# Fitting a Nanobody to a Carrier Domain: A Case Study in Interface Chemistry

The target is a carrier domain-containing protein from Saccharopolyspora; the sequence shown may be one domain of it.

Target sequence: MTEDLESVLLALWRETLSHDDLDADSNFFVHGGHSLLGLVMLERVQELTGADLPLADLFECPTPARLGERVRAATADDPAPAPDSPC

Starting nanobody, numbered sequentially from its first residue: QVQLQESGGGSVQAGGSLRLSCVASGSIFSINTMDWYRQAPGKQRELVAGIFSNGITRYGDFVKGRFTISRDNAKNTVYLQMDSLKPEDTAVYYCAAAVRLSARRSALYWGHGTQVTVSS

This is the structural model for those sequences.
């Protein structure tokens, strides 16, 4: 699952932004993202992974790789509190 | 709570201009972005323009250089200058702000909307 998570998020980036030329380090907001799209995408993240992330997590961790760390933390058996600092 | 107040909407002839304003107030730690969206009857709400805390701007494809977003950092206010208006621009325009409420909490807030009507 961990090795697949980044791929799942990258696919979601590409779908949400309608942009195929993205990688795991592509910033959501640099590549056409905005707040409403971010909320829609985070709903899909919850559906696909179970992680219920606030919008701030996307602003702080705006790439598939970095948001993946927040998803792992939120879906662990004993979830840690959200970190105070950005990814 | 955070409140967003739009102003500047109204009726104008095609080719005319309007300037919208939106003021954010309330208990705000910081603002990630302030945006304008619009929604015409029967259509989905769509991004018109956005401005990030670092000053980077974004525009919907339909804008084609006709609109300019700007902000006044001291007043938590965002502006939308709309020039060369077309009847297709007729919609309710909404201000939205992605606001950090504390070190760990954030939310997207919406204004009431302001009507823009462009007649031919």
């Amino acid at each position: 699952m961990t090795e697949d998570l980044e791929s799942v998020l990258l696919a979601l980036w590409r779908e949400t932004l309608s942009h195929d030329d993205l990688d795991a380090d592509s910033n959501f907001f640099v590549h056409g993202g905005h707040s409403l799209l971010g909320l829609v995408m985070l709903e899909r993240v919850q559906e696909l992974t179970g992680a219920d992330l606030p919008l701030a997590d996307l602003f702080e961790c705006p790439t598939p790789a970095r948001l993946g760390e927040r998803v792992r933390a939120a879906t662990a058996d004993d979830p840690a509190p959200a970190p105070d600092s950005p990814c | 709570q955070v409140q967003l107040q739009e102003s500047g909407g109204g009726s104008v002839q095609a080719g005319g201009s309007l300037r919208l304003s939106c003021v954010a107030s309330g208990s705000i730690f910081s603002i990630n972005t302030m945006d304008w969206y619009r929604q015409a009857p029967g259509k989905q709400r769509e991004l018109v323009a956005g401005i990030f805390s670092n000053g980077i701007t974004r525009y919907g494809d339909f804008v084609k250089g006709r609109f300019t977003i700007s902000r006044d950092n001291a007043k938590n206010t965002v502006y939308l200058q709309m020039d060369s208006l077309k009847p297709e621009d007729t919609a309710v325009y909404y201000c939205a702000a992605a606001v950090r409420l504390s070190a760990r909490r954030s939310a997207l807030y919406w204004g009431h909307g302001t009507q823009v009507t462009v007649s031919s």

Every structure and every binding outcome described here is computed from predicted interfaces; none has been measured in a laboratory.

## Trial 1: isoleucine in place of Leu108

Isoleucine in place of Leu108, in the nanobody's CDR3, is predicted to bind far worse, so the starting design stays the running best. Leu108 packs on the target's Ser35 and Leu39, both in helices. With isoleucine the model no longer gives a reliable placement for the complex. The two side chains are equally greasy and nearly equal in size, so the difference probably lies in shape: this site seems to suit leucine's branching better than isoleucine's.

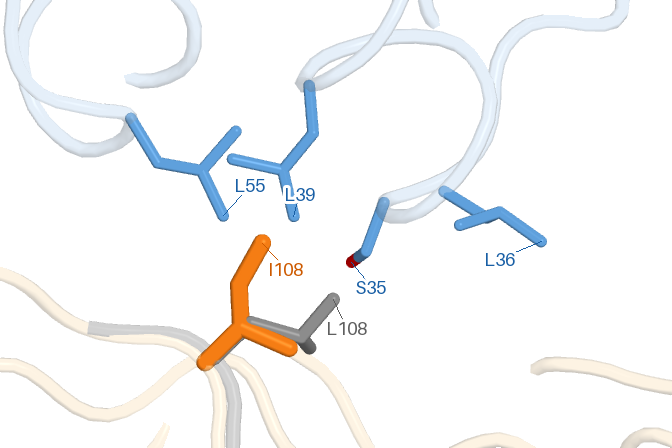
Isoleucine in place of Leu108, laid onto the earlier pose near the target's Ser35, Leu36, Leu39 and Leu55; the old side chain is gray, the new one orange and the target's residues blue. Only one of the repeated predictions is pictured each time, with dashes for its possible hydrogen bonds; the text follows the consensus of the predictions, so the two can differ.

## Trial 2: isoleucine in place of Thr33

With isoleucine in place of Thr33, in CDR1, predicted binding is weaker, and the starting design is kept. Thr33 packs on the target's Phe59, an aromatic residue in a helix. Isoleucine might be expected to enjoy that greasy neighbor, yet the modelled interface becomes uncertain. A plausible reading is that the larger, wholly nonpolar side chain suits this spot less well than a small one carrying a hydroxyl.

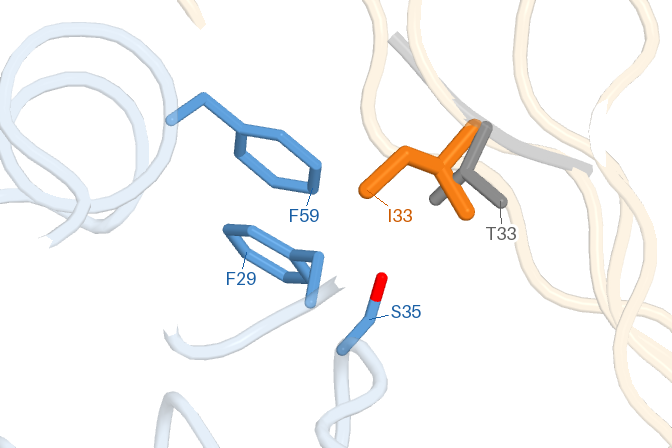
Isoleucine in place of Thr33, laid onto the earlier pose beside the target's Phe29, Ser35 and Phe59.

## Trial 3: serine in place of Ala103

Serine in place of Ala103, in CDR3, is predicted to bind worse than the running best, which therefore stands. Ala103 has only a faint contact with the target's Asp84, near the end of the chain. Serine adds one small polar group, and the model loses its firm placement of the nanobody. So slight a contact does not explain the result, and the cause stays open.

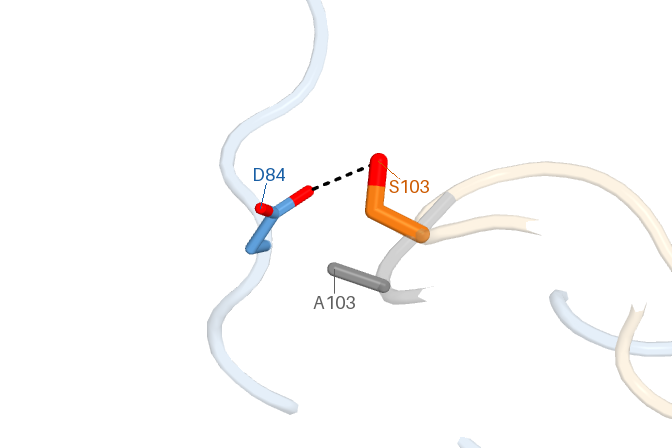
Serine in place of Ala103, shown with the target's Asp84.

## Trial 4: glutamate in place of Asp35, leucine in place of Arg100, glutamine in place of Ser106 and valine in place of Leu108

This group of four changes is predicted to bind worse, and the starting design remains the running best. In that design, Asp35 hydrogen-bonds to the target's Ser35, Arg100 forms a salt bridge with Glu60, Ser106 hydrogen-bonds to the backbone of Ala56 and packs on it, and Leu108 packs on Ser35 and Leu39. None of these contacts can be counted on in the new model. Leucine has no charge with which to answer Glu60, which may contribute, but four simultaneous changes leave the blame undivided.

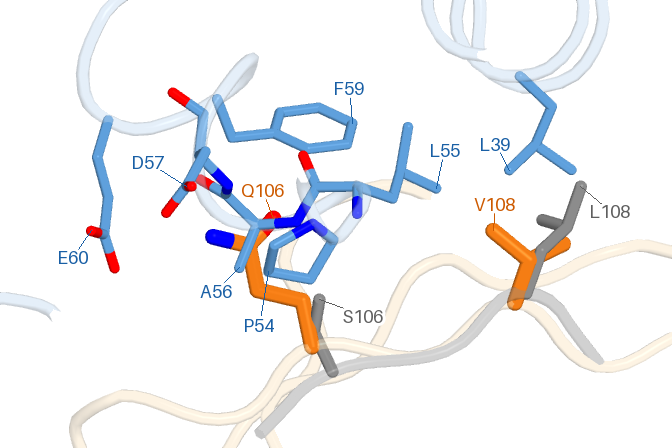
Valine in place of Leu108 and glutamine in place of Ser106, laid onto the earlier pose near the target's Leu39, Pro54, Leu55, Ala56, Asp57, Phe59 and Glu60.

## Trial 5: serine in place of Thr33, lysine in place of Arg58, lysine in place of Arg100 and arginine in place of Ser106

Together these changes give far weaker predicted binding, and the starting design is carried on. Thr33 packs on the target's Phe59, Arg58 in CDR2 hydrogen-bonds to the backbone of Phe29, Arg100 pairs with Glu60, and Ser106 is held against Ala56. The two lysines preserve positive charge, whereas arginine at 106 puts a long, charged side chain where a small neutral one was. That swap is the most drastic of the four and may be hard to accommodate, though the trial cannot isolate it. The model finds no dependable arrangement.

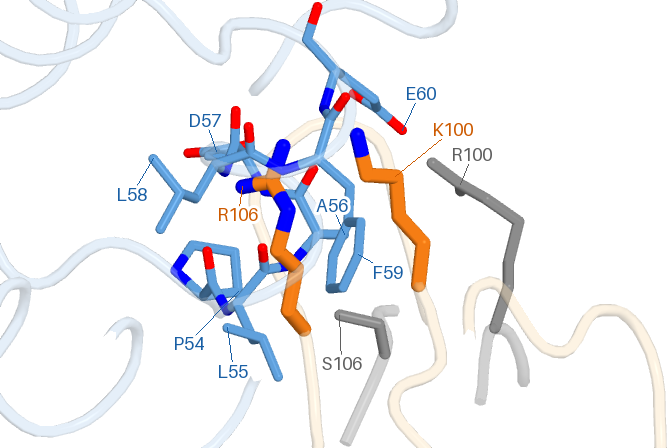
Arginine in place of Ser106 and lysine in place of Arg100, laid onto the earlier pose near the target's Pro54, Leu55, Ala56, Asp57, Leu58, Phe59 and Glu60.

## Trial 6: tyrosine in place of Asn32 and leucine in place of Phe52

The pair is predicted to bind far worse, leaving the running best unchanged. Asn32, in CDR1, packs on the target's Phe59; Phe52, in CDR2, packs on both Phe29 and Phe59. One change adds an aromatic ring and the other removes one, so the surroundings of Phe59 are altered from two sides at once. The modelled complex loses its definition, and nothing in the contacts shows which change matters more.

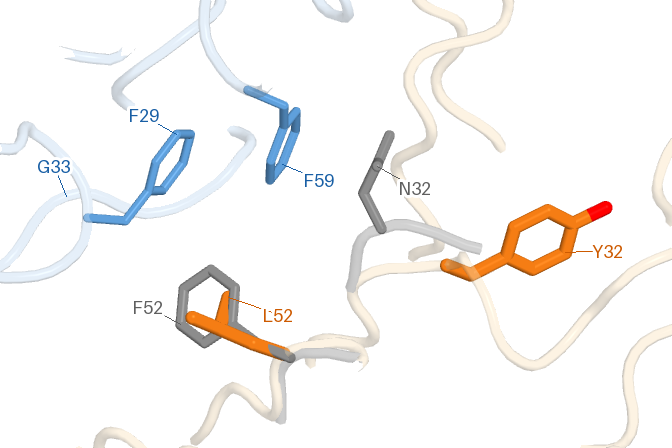
Leucine in place of Phe52 and tyrosine in place of Asn32, laid onto the earlier pose near the target's Phe29, Gly33 and Phe59.

## Trial 7: serine in place of Thr33

Serine in place of Thr33, now made alone, is predicted to bind better, and this design becomes the running best. Ser33 keeps the packing on the target's Phe59 and adds a hydrogen bond to Ser35. Nearby, Asn32 now packs on Ala56, and Arg100 gains a salt bridge with Asp57, although it also comes close to the like-charged Arg70. Arg104 gives up its packing on Pro81 and Ala82. The smaller side chain with its hydroxyl retained probably fits better here, which agrees with the poor showing of isoleucine.

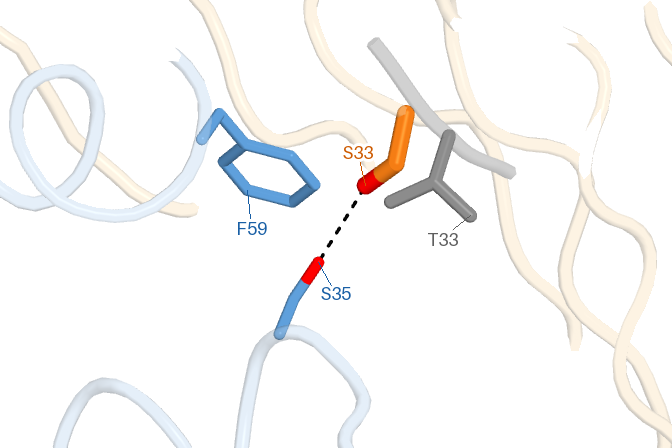
Serine in place of Thr33, shown with the target's Ser35 and Phe59.

## Trial 8: glycine in place of Ser106

With glycine in place of Ser106, predicted binding is far weaker, and the design with Ser33 stays in front. Ser106 sits in CDR3, where its side chain hydrogen-bonds to the backbone of the target's Leu55 and Ala56 and packs on Ala56. Glycine has no side chain to do either job, and the loss of those contacts is the likely reason the predicted interface becomes unreliable.

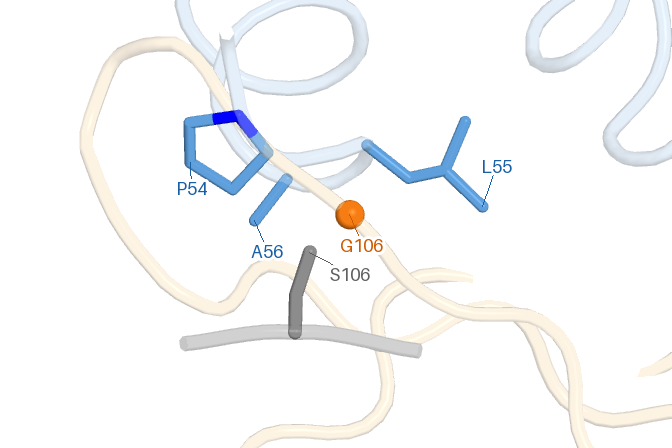
Glycine in place of Ser106, laid onto the earlier pose near the target's Pro54, Leu55 and Ala56.

## Trial 9: isoleucine in place of Arg104

Isoleucine in place of Arg104, in CDR3, is predicted to bind far worse, so the running best is kept. In that design Arg104 makes only a glancing contact with the target's Pro54, in a loop. The change exchanges a charged side chain for a greasy one, and the model cannot place the complex firmly. The size of the predicted loss is out of proportion to the contact, which does not explain it.

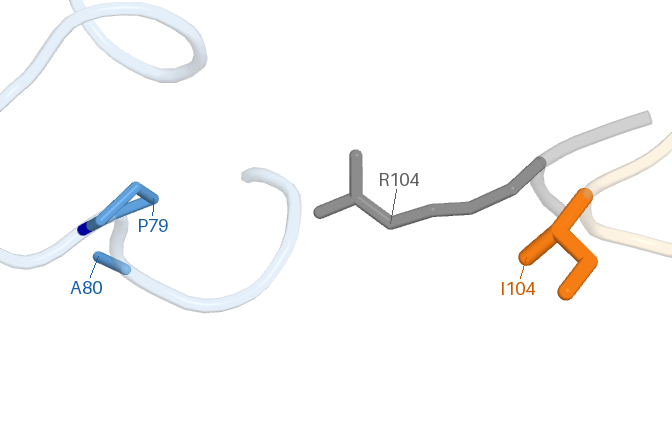
Isoleucine in place of Arg104, shown with the target's Pro79 and Ala80.

## Trial 10: isoleucine in place of Asn32, glutamate in place of Ser33, glutamate in place of Asp35 and phenylalanine in place of Arg58

This combination is predicted to bind far worse, and the running best does not move. Asn32 packs on the target's Ala56 and Phe59, Ser33 packs on Phe59 and hydrogen-bonds to Ser35, and Asp35 also hydrogen-bonds to Ser35. Arg58 hydrogen-bonds to the backbone of Phe29 and Val30 and packs on Gly32. All of this becomes uncertain. Phenylalanine's side chain cannot hydrogen-bond to that backbone as arginine's does, a likely part of the cost, but the share due to each change is unknown.

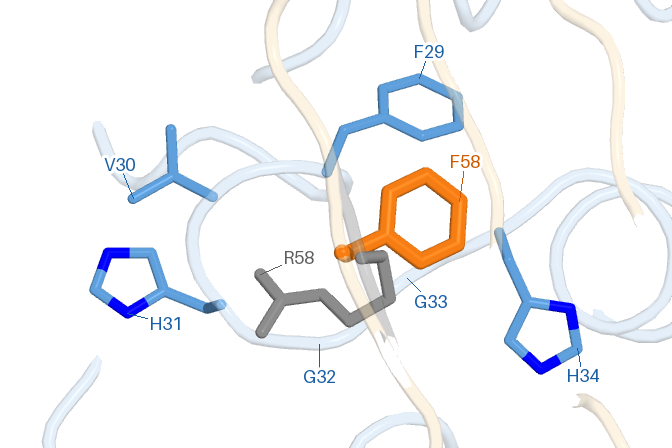
Phenylalanine in place of Arg58, laid onto the earlier pose near the target's Phe29, Val30, His31, Gly32, Gly33 and His34.

## Trial 11: phenylalanine in place of Ser33 and tyrosine in place of Ser106

The two changes together make predicted binding far weaker, and the earlier design is retained. Ser33 touches the target's Phe59 and Ser35, while Ser106 is bonded to the backbone of Leu55 and Ala56. Both small serines become large aromatic residues, and the model no longer settles on one arrangement. Excess bulk is a reasonable suspect, though the trial cannot say at which position.

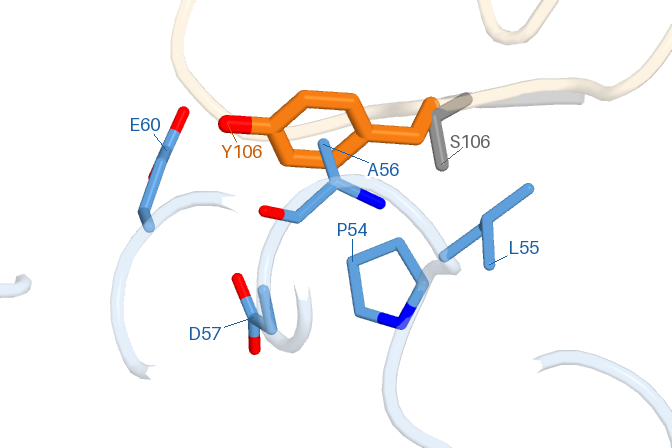
Tyrosine in place of Ser106, laid onto the earlier pose near the target's Pro54, Leu55, Ala56, Asp57 and Glu60.

## Trial 12: serine in place of Leu108

Serine in place of Leu108 is predicted to bind far worse, and the running best is unchanged. Leu108 now packs on the target's Ser35, Leu36 and Leu39. Serine is smaller and polar, so it probably cannot fill the same greasy space, and confidence in the modelled interface disappears. Isoleucine's failure at this position suggests that shape matters as well as greasiness.

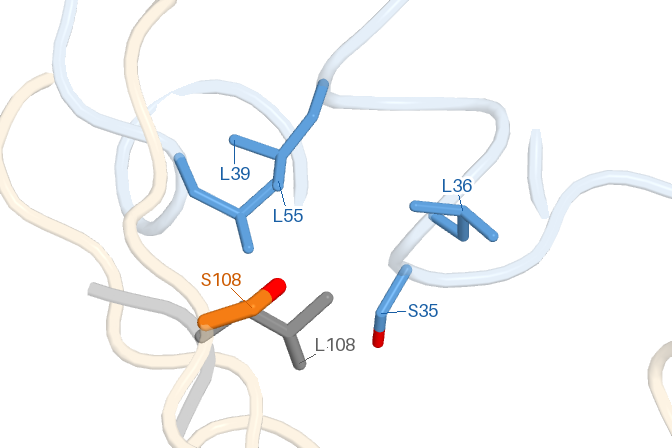
Serine in place of Leu108, laid onto the earlier pose near the target's Ser35, Leu36, Leu39 and Leu55.

## Trial 13: alanine in place of Ser106

With alanine in place of Ser106, predicted binding is again far weaker, and the change is not carried forward. Alanine is close to serine in size but lacks the hydroxyl, so it cannot make the side-chain hydrogen bonds to the backbone of the target's Leu55 and Ala56. That missing polar group is the likely cause, since little else differs. The predicted complex is no longer well defined.

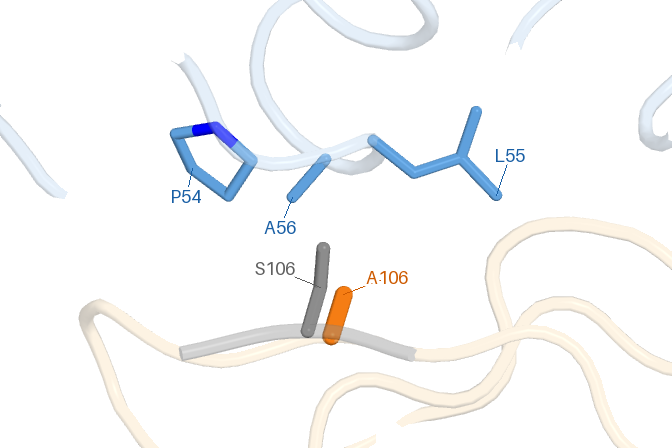
Alanine in place of Ser106, shown with the target's Pro54, Leu55 and Ala56.

## Trial 14: serine in place of Arg58

Serine in place of Arg58, in CDR2, is predicted to bind far worse than the running best, which stays in place. Arg58 hydrogen-bonds to the backbone of the target's Phe29 and Val30 and packs on Gly32. Serine can also form hydrogen bonds, but it is much shorter and uncharged; it may simply fail to reach. The model offers no trustworthy contacts for it.

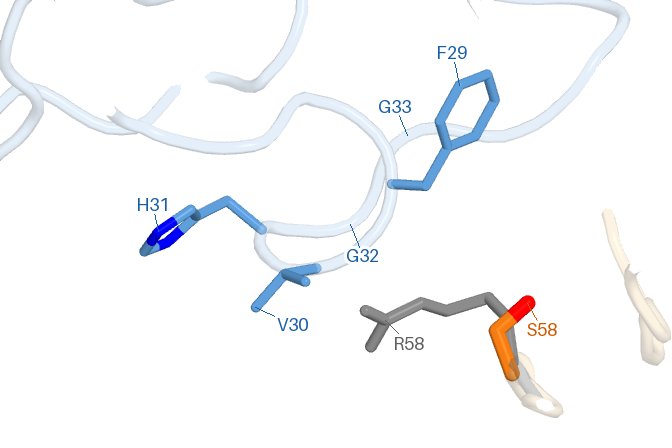
Serine in place of Arg58, shown with the target's Phe29, Val30, His31, Gly32 and Gly33.

## Trial 15: leucine in place of Phe52 and glycine in place of Ala107

This pair is predicted to bind better, and it becomes the running best. Phe52 packs on the target's Phe29, His34 and Phe59; Leu52 keeps only Phe29. Gly107, in CDR3, lightly touches Leu55, where Ala107 has no steady contact. Arg58 exchanges its hydrogen bond to the backbone of Val30 for one to the backbone of Gly33. The count of contacts hardly explains the gain, and the two changes cannot be separated. Leucine at 52 is evidently tolerated here, although it was part of a losing pair in trial 6.

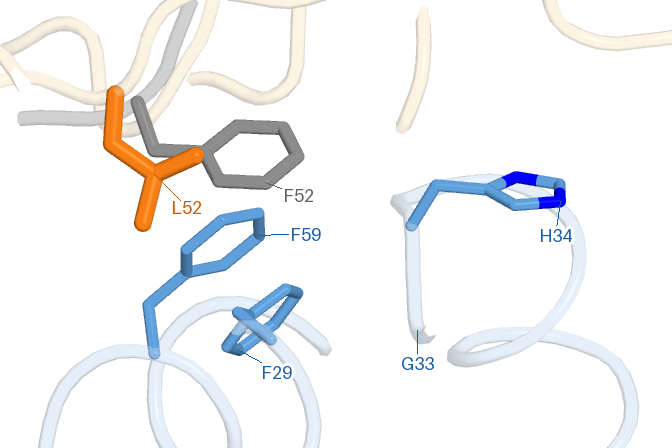
Leucine in place of Phe52, shown with the target's Phe29, Gly33, His34 and Phe59.

## Trial 16: alanine in place of Ser33 and asparagine in place of Arg58

Predicted binding is far weaker with these two changes, so the running best holds. Ser33 packs on the target's Phe59 and hydrogen-bonds to Ser35; Arg58 packs on Phe29 and hydrogen-bonds to the backbone of Gly33. Alanine has no hydroxyl with which to hold Ser35, a likely contributor. Asparagine is shorter than arginine but still polar, and its own effect cannot be read from this pair. The modelled pose is not dependable.

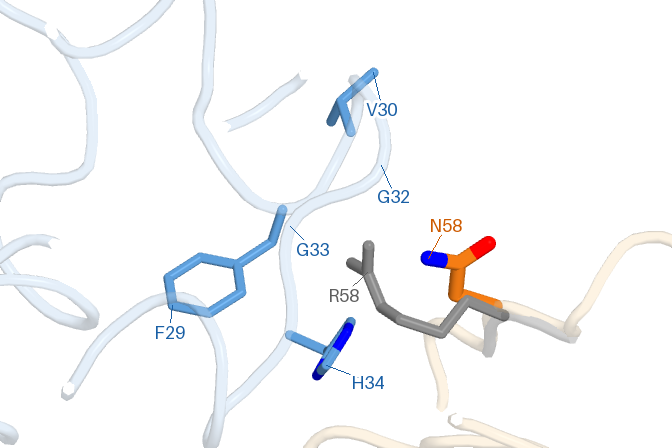
Asparagine in place of Arg58, laid onto the earlier pose near the target's Phe29, Val30, Gly32, Gly33 and His34.

## Trial 17: serine in place of Phe29, tyrosine in place of Asn32, valine in place of Ile56 and asparagine in place of Arg58

These four changes, all in the nanobody, are predicted to bind better, and the design becomes the running best. Tyr32 packs on the target's Ala56, Phe59 and Glu60 and hydrogen-bonds to Glu60, where Asn32 packs on Phe59 alone. Asn58 keeps the hydrogen bond to the backbone of Gly33 but drops the packing on the target's Phe29. Positions 29 and 56 of the nanobody have no steady contact before or after. Leu108 gains Leu55, while Ser106 loses its contacts with Leu55 and Ala56. Tyrosine's larger, partly polar ring plausibly helps, but the gain belongs to the group.

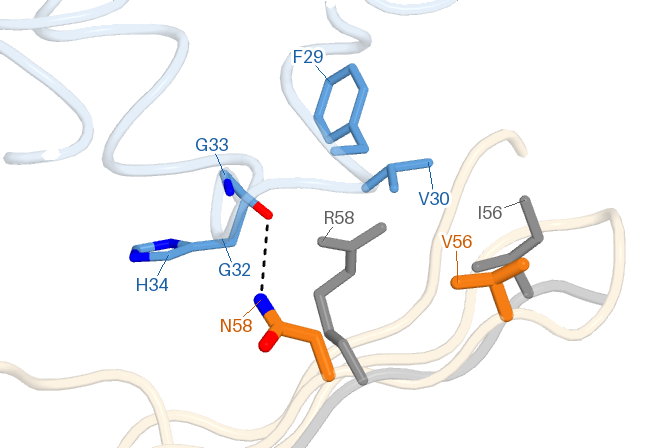
Asparagine in place of Arg58 and valine in place of Ile56, shown with the target's Phe29, Val30, Gly32, Gly33 and His34.

## Trial 18: tyrosine in place of Ser106

Tyrosine in place of Ser106 is predicted to bind far worse, and the running best is kept. Ser106 now only grazes the target's Pro54 and Ala56. Tyr106 packs on Leu36 and Leu39 and hydrogen-bonds to Glu43, but Leu108 loses its packing on Leu39. The bulky newcomer may be displacing a better-suited partner. New contacts, even several, need not mean stronger predicted binding.

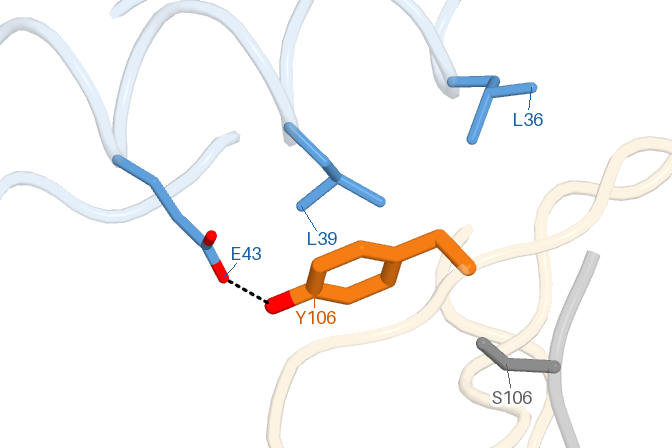
Tyrosine in place of Ser106, with the old binder laid onto the new pose, near the target's Leu36, Leu39 and Glu43.

## Trial 19: isoleucine in place of Tyr32, phenylalanine in place of Ser33, tyrosine in place of Asp35 and leucine in place of Arg104

This set is predicted to bind far worse, and the running best is again unchanged. Tyr32 and Ser33 both pack on the target's Phe59, with hydrogen bonds to Glu60 and Ser35 respectively; Asp35 also bonds to Ser35, and Arg104 barely meets Pro81. Isoleucine and phenylalanine have no side-chain polar group to replace the first two bonds, which probably hurts. The individual costs cannot be separated, and the model shows no secure interface.

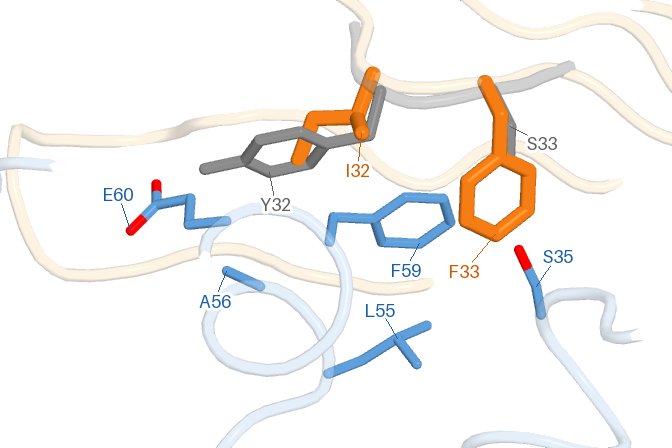
Isoleucine in place of Tyr32 and phenylalanine in place of Ser33, laid onto the earlier pose near the target's Ser35, Leu55, Ala56, Phe59 and Glu60.

## The best design

The design from trial 17 is the overall best, and it is predicted to bind far better than the starting nanobody.

Final nanobody: QVQLQESGGGSVQAGGSLRLSCVASGSISSIYSMDWYRQAPGKQRELVAGILSNGVTNYGDFVKGRFTISRDNAKNTVYLQMDSLKPEDTAVYYCAAAVRLSARRSGLYWGHGTQVTVSS

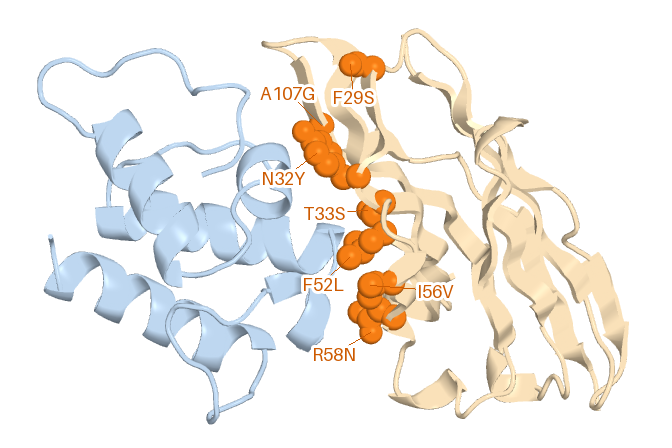
The whole final complex, with the target in pale blue, the binder in pale orange and the side chains that differ from the start as orange spheres.

## What this target wants from a binder

The predictions favor a greasy center framed by specific polar contacts. At the nanobody's position 108, leucine is the side chain to keep: it packs on the target's Ser35, Leu39 and Leu55, and isoleucine and serine each fail there alone. Valine fails only within a group, so its own effect is unknown.

In CDR1, position 33 favors small serine, which meets both Phe59 and Ser35. Isoleucine is worse alone; alanine, glutamate and phenylalanine appear only in losing groups. Tyrosine at 32 offers both an aromatic face and a hydrogen bond to Glu60, but its benefit comes within a group and it also appears in a losing pair. Aspartate at 35 and arginine at 100 are prudent to keep for their contacts with Ser35 and Glu60, although neither has been tested alone.

In CDR2, position 58 wants a polar side chain that reaches the target's loop backbone. Arginine and asparagine can both do so, while serine fails alone; asparagine's success still depends on its companions. Leucine at 52 is compatible with the best design, though its separate value is unproven.

Serine at 106 deserves protection. Glycine, alanine and tyrosine all fail there individually, even though serine's contacts are faint in the final model, so the reason is not fully settled. Ala103 and Arg104 are also better left alone, for reasons the contacts do not reveal. Above all, the predictions advise against bulk at 33 and 106, against losing the polar groups that meet Ser35 and Glu60, and against judging a change by its number of new contacts.